# Supplementary Note: Stepwise Redesign of a Nanobody Against Endoribonuclease YbeY

Target, endoribonuclease YbeY from Thermoanaerobacteraceae: MTVIVQNRQEKVKVENGWLSAVRRAAELTLDLLGPKREVEVGITLLDDDGIRELNRRYRGKDAPTNVLAFPMGEEDPPVLLLGDVVISLETARSEAEEEGKEIEEKLAHLTVHGVLHLLGYDHETDAEEALMREKEEAVLAMWRRERAG

Starting nanobody, numbered sequentially along the chain shown: QVQLVESGGGLVQAGGSLRLSCAASGRTFNLLIMGWFRQAPGKEREFVAAIILVVGITYYADSVKGRFTISRDNAKNTVYLQMNSLKPEDTAVYYCAADDPLGKVGLRTSNFNYWGQGTQVTVSS

The predicted pose of the binder on its target:
């Protein structure tokens, strides 16, 4: 698997360990739930202005959001280009503060959520939402254990 | 309702460089992705590079990775393809493409609704 993590915003200073937390969350999601083949996934950190404009163009919603997923599913042999996840670092920070969570855990959660969308999970129905939440919690439990040592 | 105009094609020796430009006009406000495809004589049109506008996430065909760079001008709806270390195999008509999809993006010709008329790139040995 190849996971590419990029910071493309300057409104929030990215601290040590944030990008590796994101990378590891994506890797664990792909290890547990991904296809048995070589895949590529991109994760990009944006500000609210950038993600608002993407949300408008991609989903028709002129508002910030915490995460967007761009499922590609493109063959580039031997690799499957699964797609890209974009996260608003501004919104993630605000939500982490409101929820009393470390920013790294919030970023990991949003990363897992976005990668699950790339894998075809959705939450349009109650059943879909319950399944997706179950998978999110399974991955996050593993992520937390690795960080505890 | 989106017009794409390519420029910058021509004849170049192997190992040389060219820079293609694609200017988008018309109803460009909702464009999400722009990219480049190419078609050599007797072959099907193939993906070269693409960029998601606003965020700048890029994609490349394996055959051009490390040699070609797609970029954008944030102030204009213009994308560029910088082509370095050109090979005779890069000889083709290069087409600019763009799309404004709701939902899913993709990198296949069928994923793009707007196309330029193409610009010829010829790489001599």
């Amino acid at each position: 698997m190849t996971v590419i993590v990029q910071n493309r915003q300057e409104k929030v200073k990215v601290e040590n360990g944030w990008l590796s937390a994101v990378r590891r969350a994506a890797e664990l999601t792909l290890d547990l739930l991904g296809p048995k083949r070589e895949v590529e996934v991109g994760i990009t950190l944006l500000d609210d202005d950038g993600i608002r404009e993407l949300n408008r163009r991609y989903r028709g919603k002129d508002a910030p959001t915490n995460v967007l997923a761009f499922p590609m599913g493109e063959e580039d042999p031997p690799v499957l280009l699964l797609g890209d996840v974009v996260i608003s670092l501004e919104t993630a920070r605000s939500e982490a503060e409101e929820e009393g969570k470390e920013i790294e855990e919030k970023l990991a959660h949003l990363t897992v959520h976005g990668v699950l969308h790339l894998l075809g999970y959705d939450h349009e129905t109650d059943a879909e939402e319950a399944l997706m939440r179950e998978k999110e919690e399974a991955v996050l439990a593993m992520w937390r254990r690795e960080r505890a040592g | 309702q989106v017009q794409l105009v390519e420029s910058g094609g021509g004849l170049v020796q192997a190992g040389g460089s060219l820079r293609l430009s694609c200017a988008a006009s018309g109803r460009t406000f909702n464009l999400l992705i722009m990219g480049w495809f190419r078609q050599a004589p007797g072959k099907e049109r193939e993906f070269v590079a693409a960029i998601i506008l606003v965020v700048g996430i890029t994609y490349y065909a394996d055959s051009v990775k490390g040699r070609f760079t797609i970029s954008r001008d944030n102030a204009k709806n213009t994308v560029y393809l910088q082509m370095n270390s050109l090979k005779p195999e890069d000889t083709a008509v290069y087409y600019c493409a763009a799309d404004d999809p709701l939902g899913k993006v993709g990198l296949r010709t069928s994923n793009f609704n707007y196309w330029g008329q193409g610009t010829q790139v010829t790489v001599s040995s």

Every structure described here, and every gain, loss or tie, was computed rather than measured.

## Tyr59 and the CDR3 loop

Step 1 combined three swaps, Tyr59Asn in CDR2 with Gly106Lys and Leu107Glu in CDR3. For this variant, the predicted strength of binding shrank greatly, and the starting design remained the current lead. In the lead, the binder's Tyr59 lay against the target's Met72, Leu81 and Asp84 and hydrogen-bonded to Asp84. Gly106 lightly touched Met72 and Glu74, while Leu107 rested on Glu74 and held it through a backbone hydrogen bond. The model could not place the variant reliably, so its new contacts are unknown. Leu107Glu probably set a negative charge against the target's Glu74, but the three swaps cannot be separated.

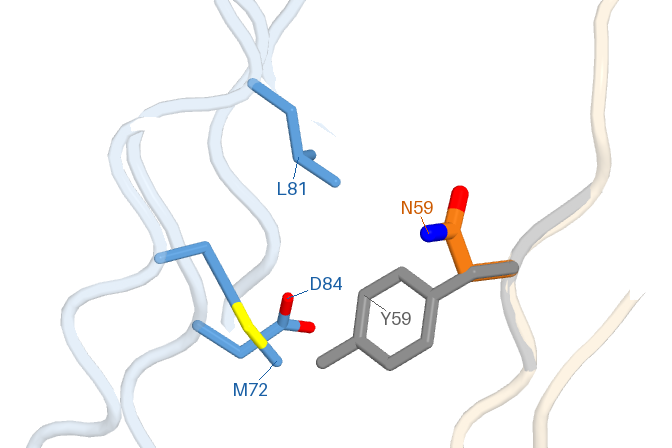
Close-up of Tyr59Asn laid onto the earlier design's pose, with the old side chain gray, the new one orange and the target's Met72, Leu81 and Asp84 blue. In every panel, a dashed line is a polar contact in that particular model; some don't hold up in repeat predictions, and the text doesn't count them.

Step 2 tried Tyr59Pro together with Leu102Met and Val105Gly, both in CDR3. The effect was predicted to be strongly unfavorable for binding, and the lead did not change. Besides the Tyr59 contacts with Met72, Leu81 and Asp84, the lead had Val105 against the target's Phe70 and Met72, and Leu102 in slight contact with Arg57, Tyr58 and Gly60. No dependable pose came back for the variant. Proline and glycine offer less side chain than the tyrosine and valine they replaced, so lost nonpolar contact is a plausible cause, though not one that can be pinned to a single swap.

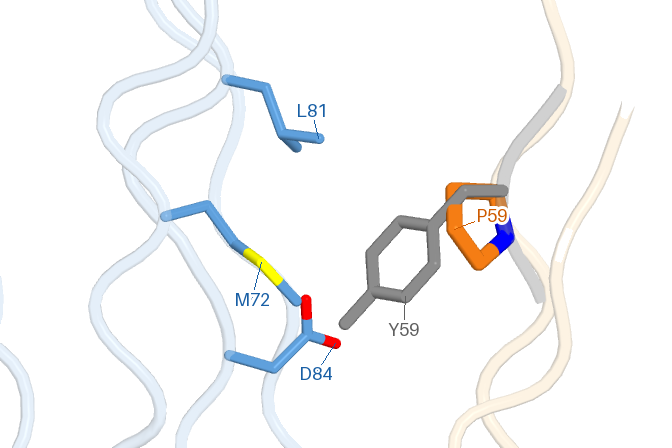
Close-up of Tyr59Pro laid onto the earlier design's pose, with the target's Met72, Leu81 and Asp84.

Step 3 made one swap, Gly106Met in CDR3. The binder with Met106 was expected to bind the target far less avidly than the current lead, which was kept. Gly106 had only brushed the target's Met72 and Glu74, so little direct contact was at stake. The variant gave no trustworthy placement. Since glycine has no side chain beyond a hydrogen, the likeliest trouble was the bulk of methionine at a close approach.

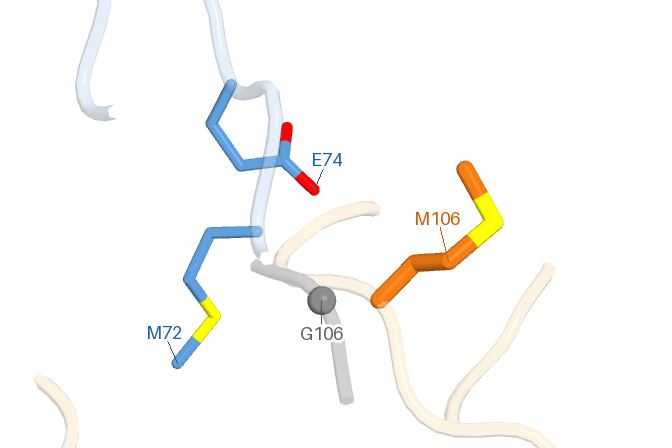
Close-up of Gly106Met laid onto the earlier design's pose, with the target's Met72 and Glu74.

Step 4 joined Val54Trp and Tyr59Thr in CDR2 with Leu102Gln in CDR3. Against the current lead, this variant lost on predicted affinity by a wide margin and was set aside. Val54 had nestled among the target's helical residues Gly50, Glu53, Leu54 and Arg57. Tyr59 had its contacts with Met72, Leu81 and Asp84, and Leu102 its slight ones near Tyr58. The modelled complex lost its definition. Tryptophan is much larger than valine and threonine smaller than tyrosine, so a poor fit at either position could have contributed.

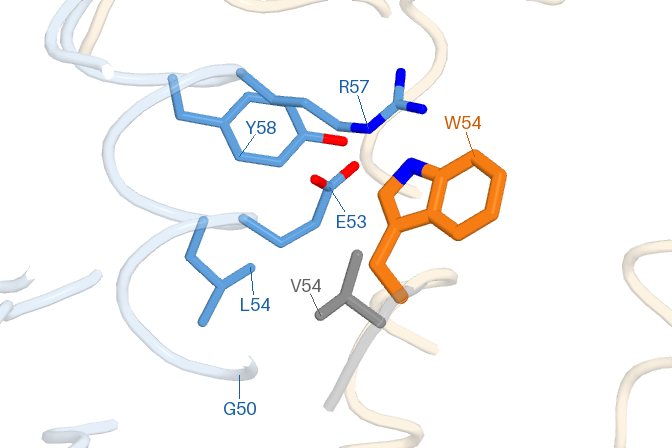
Close-up of Val54Trp, with the target's Gly50, Glu53, Leu54, Arg57 and Tyr58.

## CDR2 over the strands, and the loop interiors

Step 5 changed three CDR2 residues at once, Val55Asp, Ile57Pro and Tyr59Asp. For this variant, the strength of binding was predicted to shrink severely, and the lead stood. In the lead, Val55 sat against the target's Leu46 and Leu54 while its backbone hydrogen-bonded to Arg8. Ile57 and Tyr59 both lay against Asp84. The variant's position on the target could not be resolved. Aspartate at 55 would put a charge beside two leucines, and aspartate at 59 would face the like charge of Asp84. Either may have hurt, and the trial does not say which.

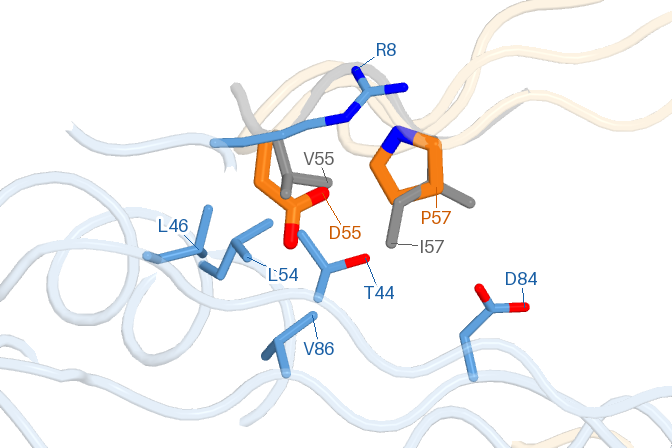
Close-up of Val55Asp and Ile57Pro laid onto the earlier design's pose, with the target's Arg8, Thr44, Leu46, Leu54, Asp84 and Val86.

Step 6 tested Ile33Pro in CDR1 with Asp99Leu and Thr109Val in CDR3. The effect was computed as strongly unfavorable for binding, so the lead was unchanged. None of the three original residues made a steady contact with the target, and the variant yielded no reliable pose. The contacts therefore do not explain the loss. An effect on the binder's own loops is possible, but nothing here shows it.

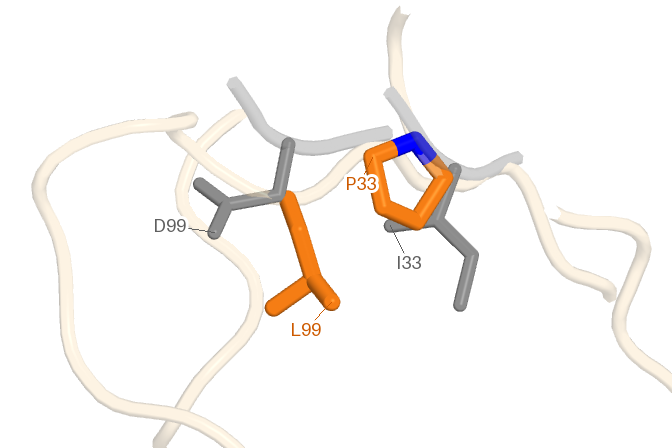
Close-up of Ile33Pro and Asp99Leu laid onto the earlier design's pose, with no target residue close enough to be drawn.

Step 7 placed one swap in each loop, Phe29Gln in CDR1, Val54Asp in CDR2 and Arg108Asn in CDR3. The resulting binder was predicted to bind far less avidly than the current lead, which was retained. Phe29 had rested on the target's Arg56 and hydrogen-bonded to it through its backbone. Val54 had lain against Gly50, Glu53, Leu54 and Arg57, and Arg108 had formed a salt bridge with Glu74. Confidence in the complex disappeared. Asparagine is uncharged and cannot keep that salt bridge, and aspartate at 54 would sit near the like-charged Glu53. Both are reasonable suspects.

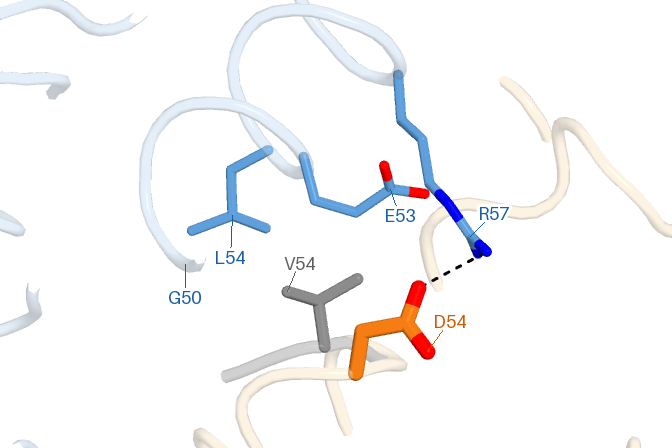
Close-up of Val54Asp, with the target's Gly50, Glu53, Leu54 and Arg57.

## Single positions across the three loops

Step 8 made the lone swap Val105Thr in CDR3. Against the current lead, the variant lost heavily on modelled affinity, and Val105 stayed. This valine had lain against the target's Phe70 and Met72, both nonpolar. The threonine version was not placed with any confidence. Threonine is close to valine in size but more polar, which may have suited that nonpolar surface less well in this background.

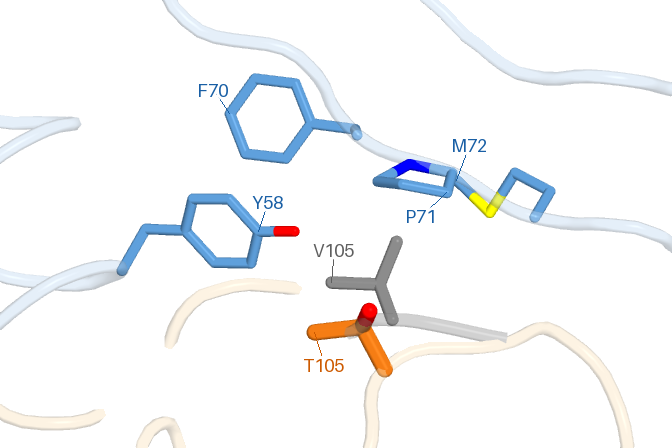
Close-up of Val105Thr laid onto the earlier design's pose, with the target's Tyr58, Phe70, Pro71 and Met72.

Step 9 made the swap Val55Leu in CDR2. For this variant, the predicted strength of binding shrank by a large amount, and Val55 was kept. The original side chain had contacted the target's Leu46 and Leu54, with its backbone bonded to Arg8. No convincing pose emerged with leucine. Leucine is as nonpolar as valine, so polarity cannot be the reason. Its extra size may have been too much for the space.

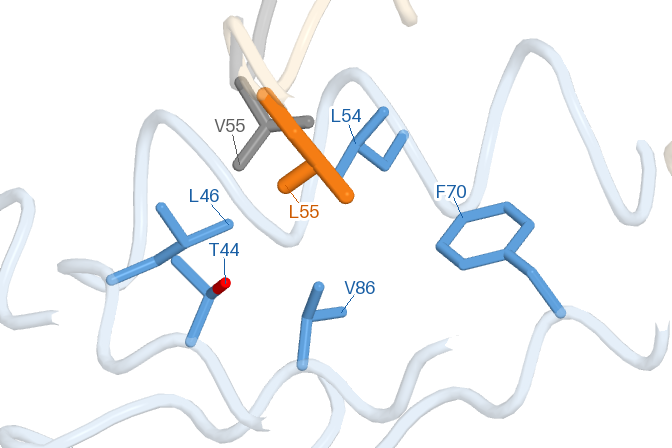
Close-up of Val55Leu laid onto the earlier design's pose, with the target's Thr44, Leu46, Leu54, Phe70 and Val86.

Step 10 made the swap Lys104Met in CDR3. The effect was predicted to be strongly unfavorable for binding, and the lead kept its lysine. Lys104 had made only passing contact with the target's Tyr58, and the variant could not be docked with assurance. So large a loss is out of proportion to so small a contact, and the recorded interactions do not account for it.

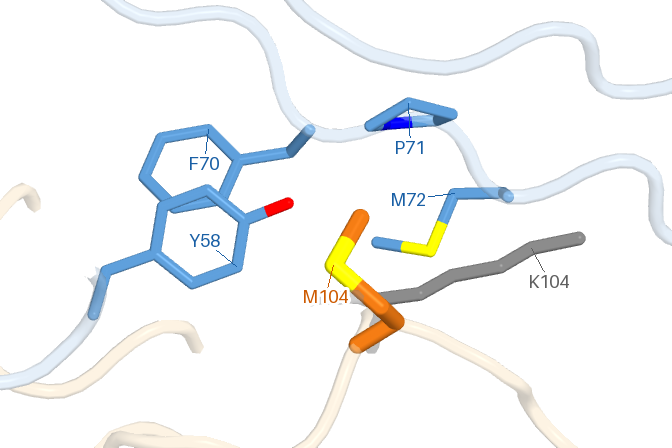
Close-up of Lys104Met laid onto the earlier design's pose, with the target's Tyr58, Phe70, Pro71 and Met72.

Step 11 made the swap Asn30His in CDR1. The binder with His30 was expected to bind the target far less avidly than the current lead, which remained in place. Asn30 had hydrogen-bonded to the target's Arg56. With histidine, the predicted arrangement was no longer dependable. Histidine is bulkier and can carry a positive charge, either of which may be unwelcome beside an arginine.

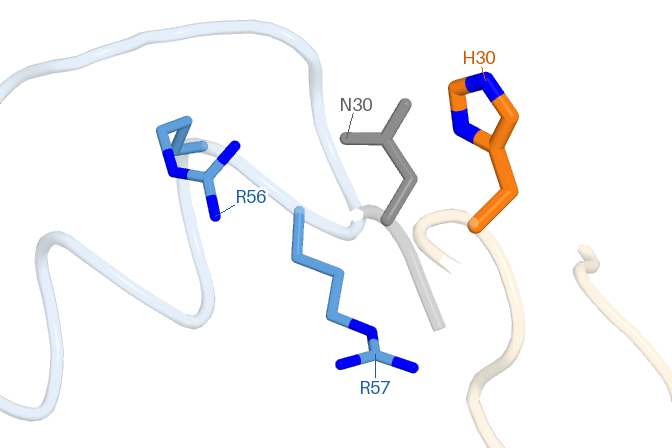
Close-up of Asn30His, with the target's Arg56 and Arg57.

## CDR1 and CDR3 around Met72

Step 12 combined Phe29Ser and Ile33Leu in CDR1 with Val105Thr in CDR3. Against the current lead, this variant won on predicted affinity by a clear margin, and it became the new lead with all three swaps carried forward. Ser29 gave up the phenylalanine's contact with the target's Arg56 but hydrogen-bonded through its backbone to both Arg56 and Arg57. Leu33 now lightly touched Met72, where Ile33 had made no steady contact. Thr105 lay against Tyr58 and Met72, and its side chain hydrogen-bonded to the backbone of Pro71. Leu107, itself unchanged, also reached Met72. The added polar bond and nonpolar contact may explain the gain. Val105Thr had failed alone in step 8, so it cannot be credited by itself, and the shares of the other two swaps are unknown.

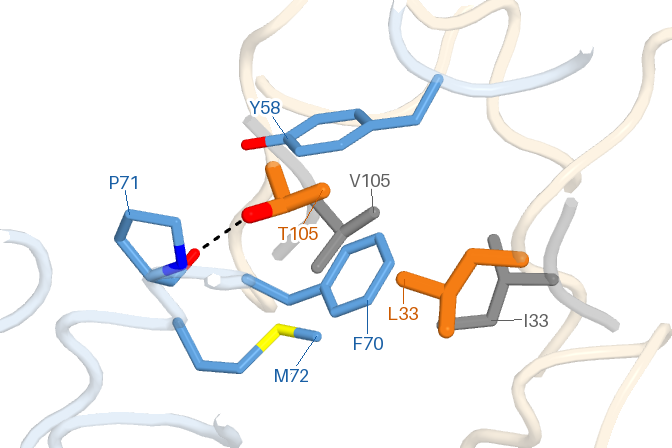
Close-up of Val105Thr and Ile33Leu, with the target's Tyr58, Phe70, Pro71 and Met72.

## CDR2 beside Arg8

Step 13 made the single swap Gly56Ala in CDR2. For this variant, the strength of binding was predicted to grow clearly, and Ala56 joined the lead. Gly56 had hydrogen-bonded through its backbone to the target's Arg8, and Ala56 made the same bond. The listed contacts therefore do not explain the improvement. They show only that one small methyl group was tolerated here without disturbing the link to Arg8.

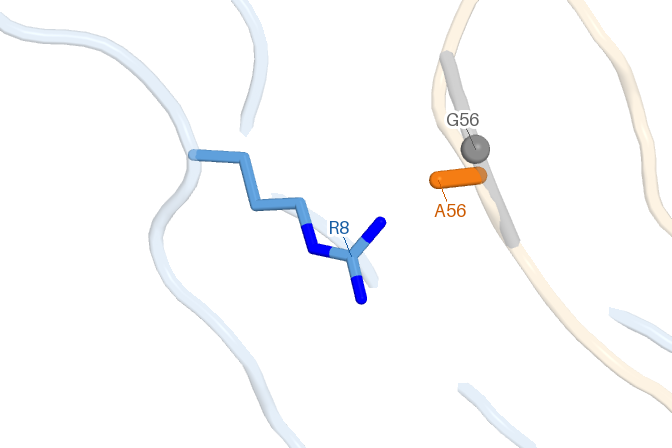
Close-up of Gly56Ala, with the target's Arg8.

Step 14 returned to the neighboring residue with Val55Tyr. The effect was computed as strongly unfavorable for binding, so the lead still carried Val55. That residue continued to bond Arg8 through its backbone and to fill the space beside the target's Leu46 and Leu54. The tyrosine variant lost any well-defined pose. As with leucine in step 9, the larger side chain was probably a poor fit.

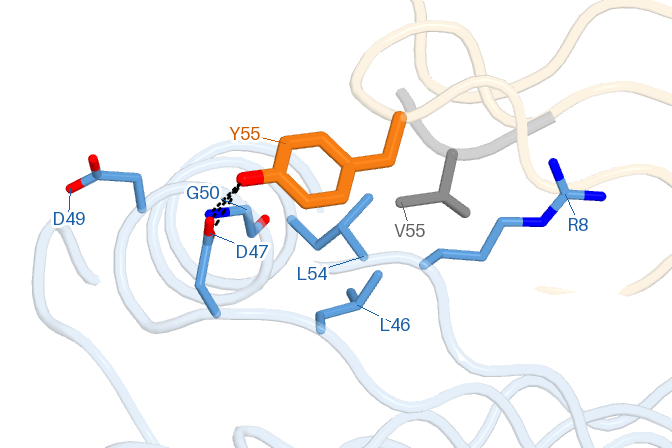
Close-up of Val55Tyr, with the target's Arg8, Leu46, Asp47, Asp49, Gly50 and Leu54.

## The base of CDR3 and the helical face

Step 15 made the swap Asp99Leu in CDR3, this time alone. The binder with Leu99 was predicted to bind about as avidly as the current lead, which was left unaltered with Asp99. Neither side chain made a steady contact with the target. Elsewhere, the binder's Ile57 gained contact with Thr44, while Asp62 lost a backbone hydrogen bond to Asp76. These small changes may have offset each other.

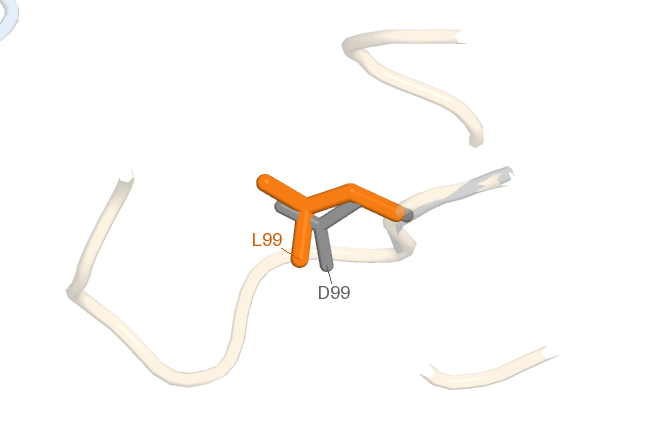
Close-up of Asp99Leu, with no target residue close enough to be drawn.

Step 16 combined Ser29Trp in CDR1, Val54Trp in CDR2 and Arg108Lys in CDR3. Against the current lead, the variant lost on expected affinity by a wide margin and was not adopted. Ser29 had bonded to the target's Arg56 through its backbone, Val54 had sat against Glu53, Leu54 and Arg57, and Arg108 had held Glu74 in a salt bridge. No firm pose was recovered. Lysine keeps the positive charge, so loss of charge is not the explanation. The bulk of the two tryptophans is a likelier one, though the swaps were not tested apart.

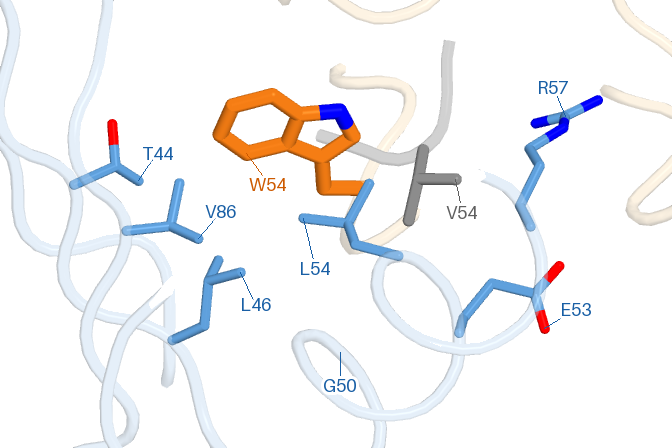
Close-up of Val54Trp, with the target's Thr44, Leu46, Gly50, Glu53, Leu54, Arg57 and Val86.

The overall best was the lead from step 13, which differed from the start by Phe29Ser, Ile33Leu, Gly56Ala and Val105Thr, and its predicted advantage over the start was large: QVQLVESGGGLVQAGGSLRLSCAASGRTSNLLLMGWFRQAPGKEREFVAAIILVVAITYYADSVKGRFTISRDNAKNTVYLQMNSLKPEDTAVYYCAADDPLGKTGLRTSNFNYWGQGTQVTVSS

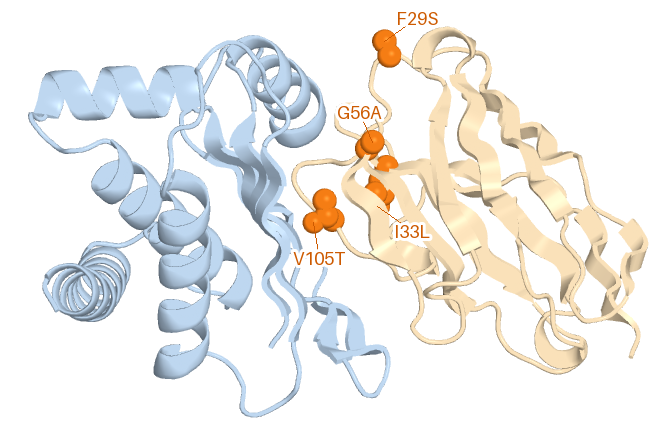
The whole final complex, with the target pale blue, the binder pale orange and the side chains that differ from the start shown as orange spheres.

## What this target wants from a binder

The predictions favored a closely fitted CDR2. Position 55 called for valine, which suited the target's Leu46 and Leu54; leucine and tyrosine each failed there alone. Position 56 needed to stay small, and alanine was better than glycine. A compact nonpolar residue also looked best at 54, beside Glu53, Leu54 and Arg57, although tryptophan and aspartate were tried only alongside other swaps. Tyr59, which met Met72 and Asp84, is best kept: asparagine, proline, threonine and aspartate all appeared in losing variants, but never alone.

In CDR1, the target's Arg56 and Arg57 were held by hydrogen bonds from positions 29 to 31. Asparagine suited position 30, where histidine failed by itself. Serine at 29 and leucine at 33 belonged to a successful combination, so their separate worth is unproven. Leu32 supplied nonpolar contact with Tyr58 and Phe70.

In CDR3, threonine at 105 was favored only in the company of Ser29 and Leu33. Leu107 offered a nonpolar surface to Met72, and Arg108 paired its charge with Glu74. Methionine is best avoided at 104 and 106, though the contacts explain the first of these poorly. Position 99 seemed indifferent to leucine when tested alone.

Overall, the predictions favored small, well-fitted nonpolar side chains over the leucines, hydrogen bonds to the arginines, and positive charge near Glu74. They counseled against added bulk in the tight parts of CDR2 and CDR3, and gave weaker, unisolated warnings against negative charge near Glu53, Glu74 and Asp84.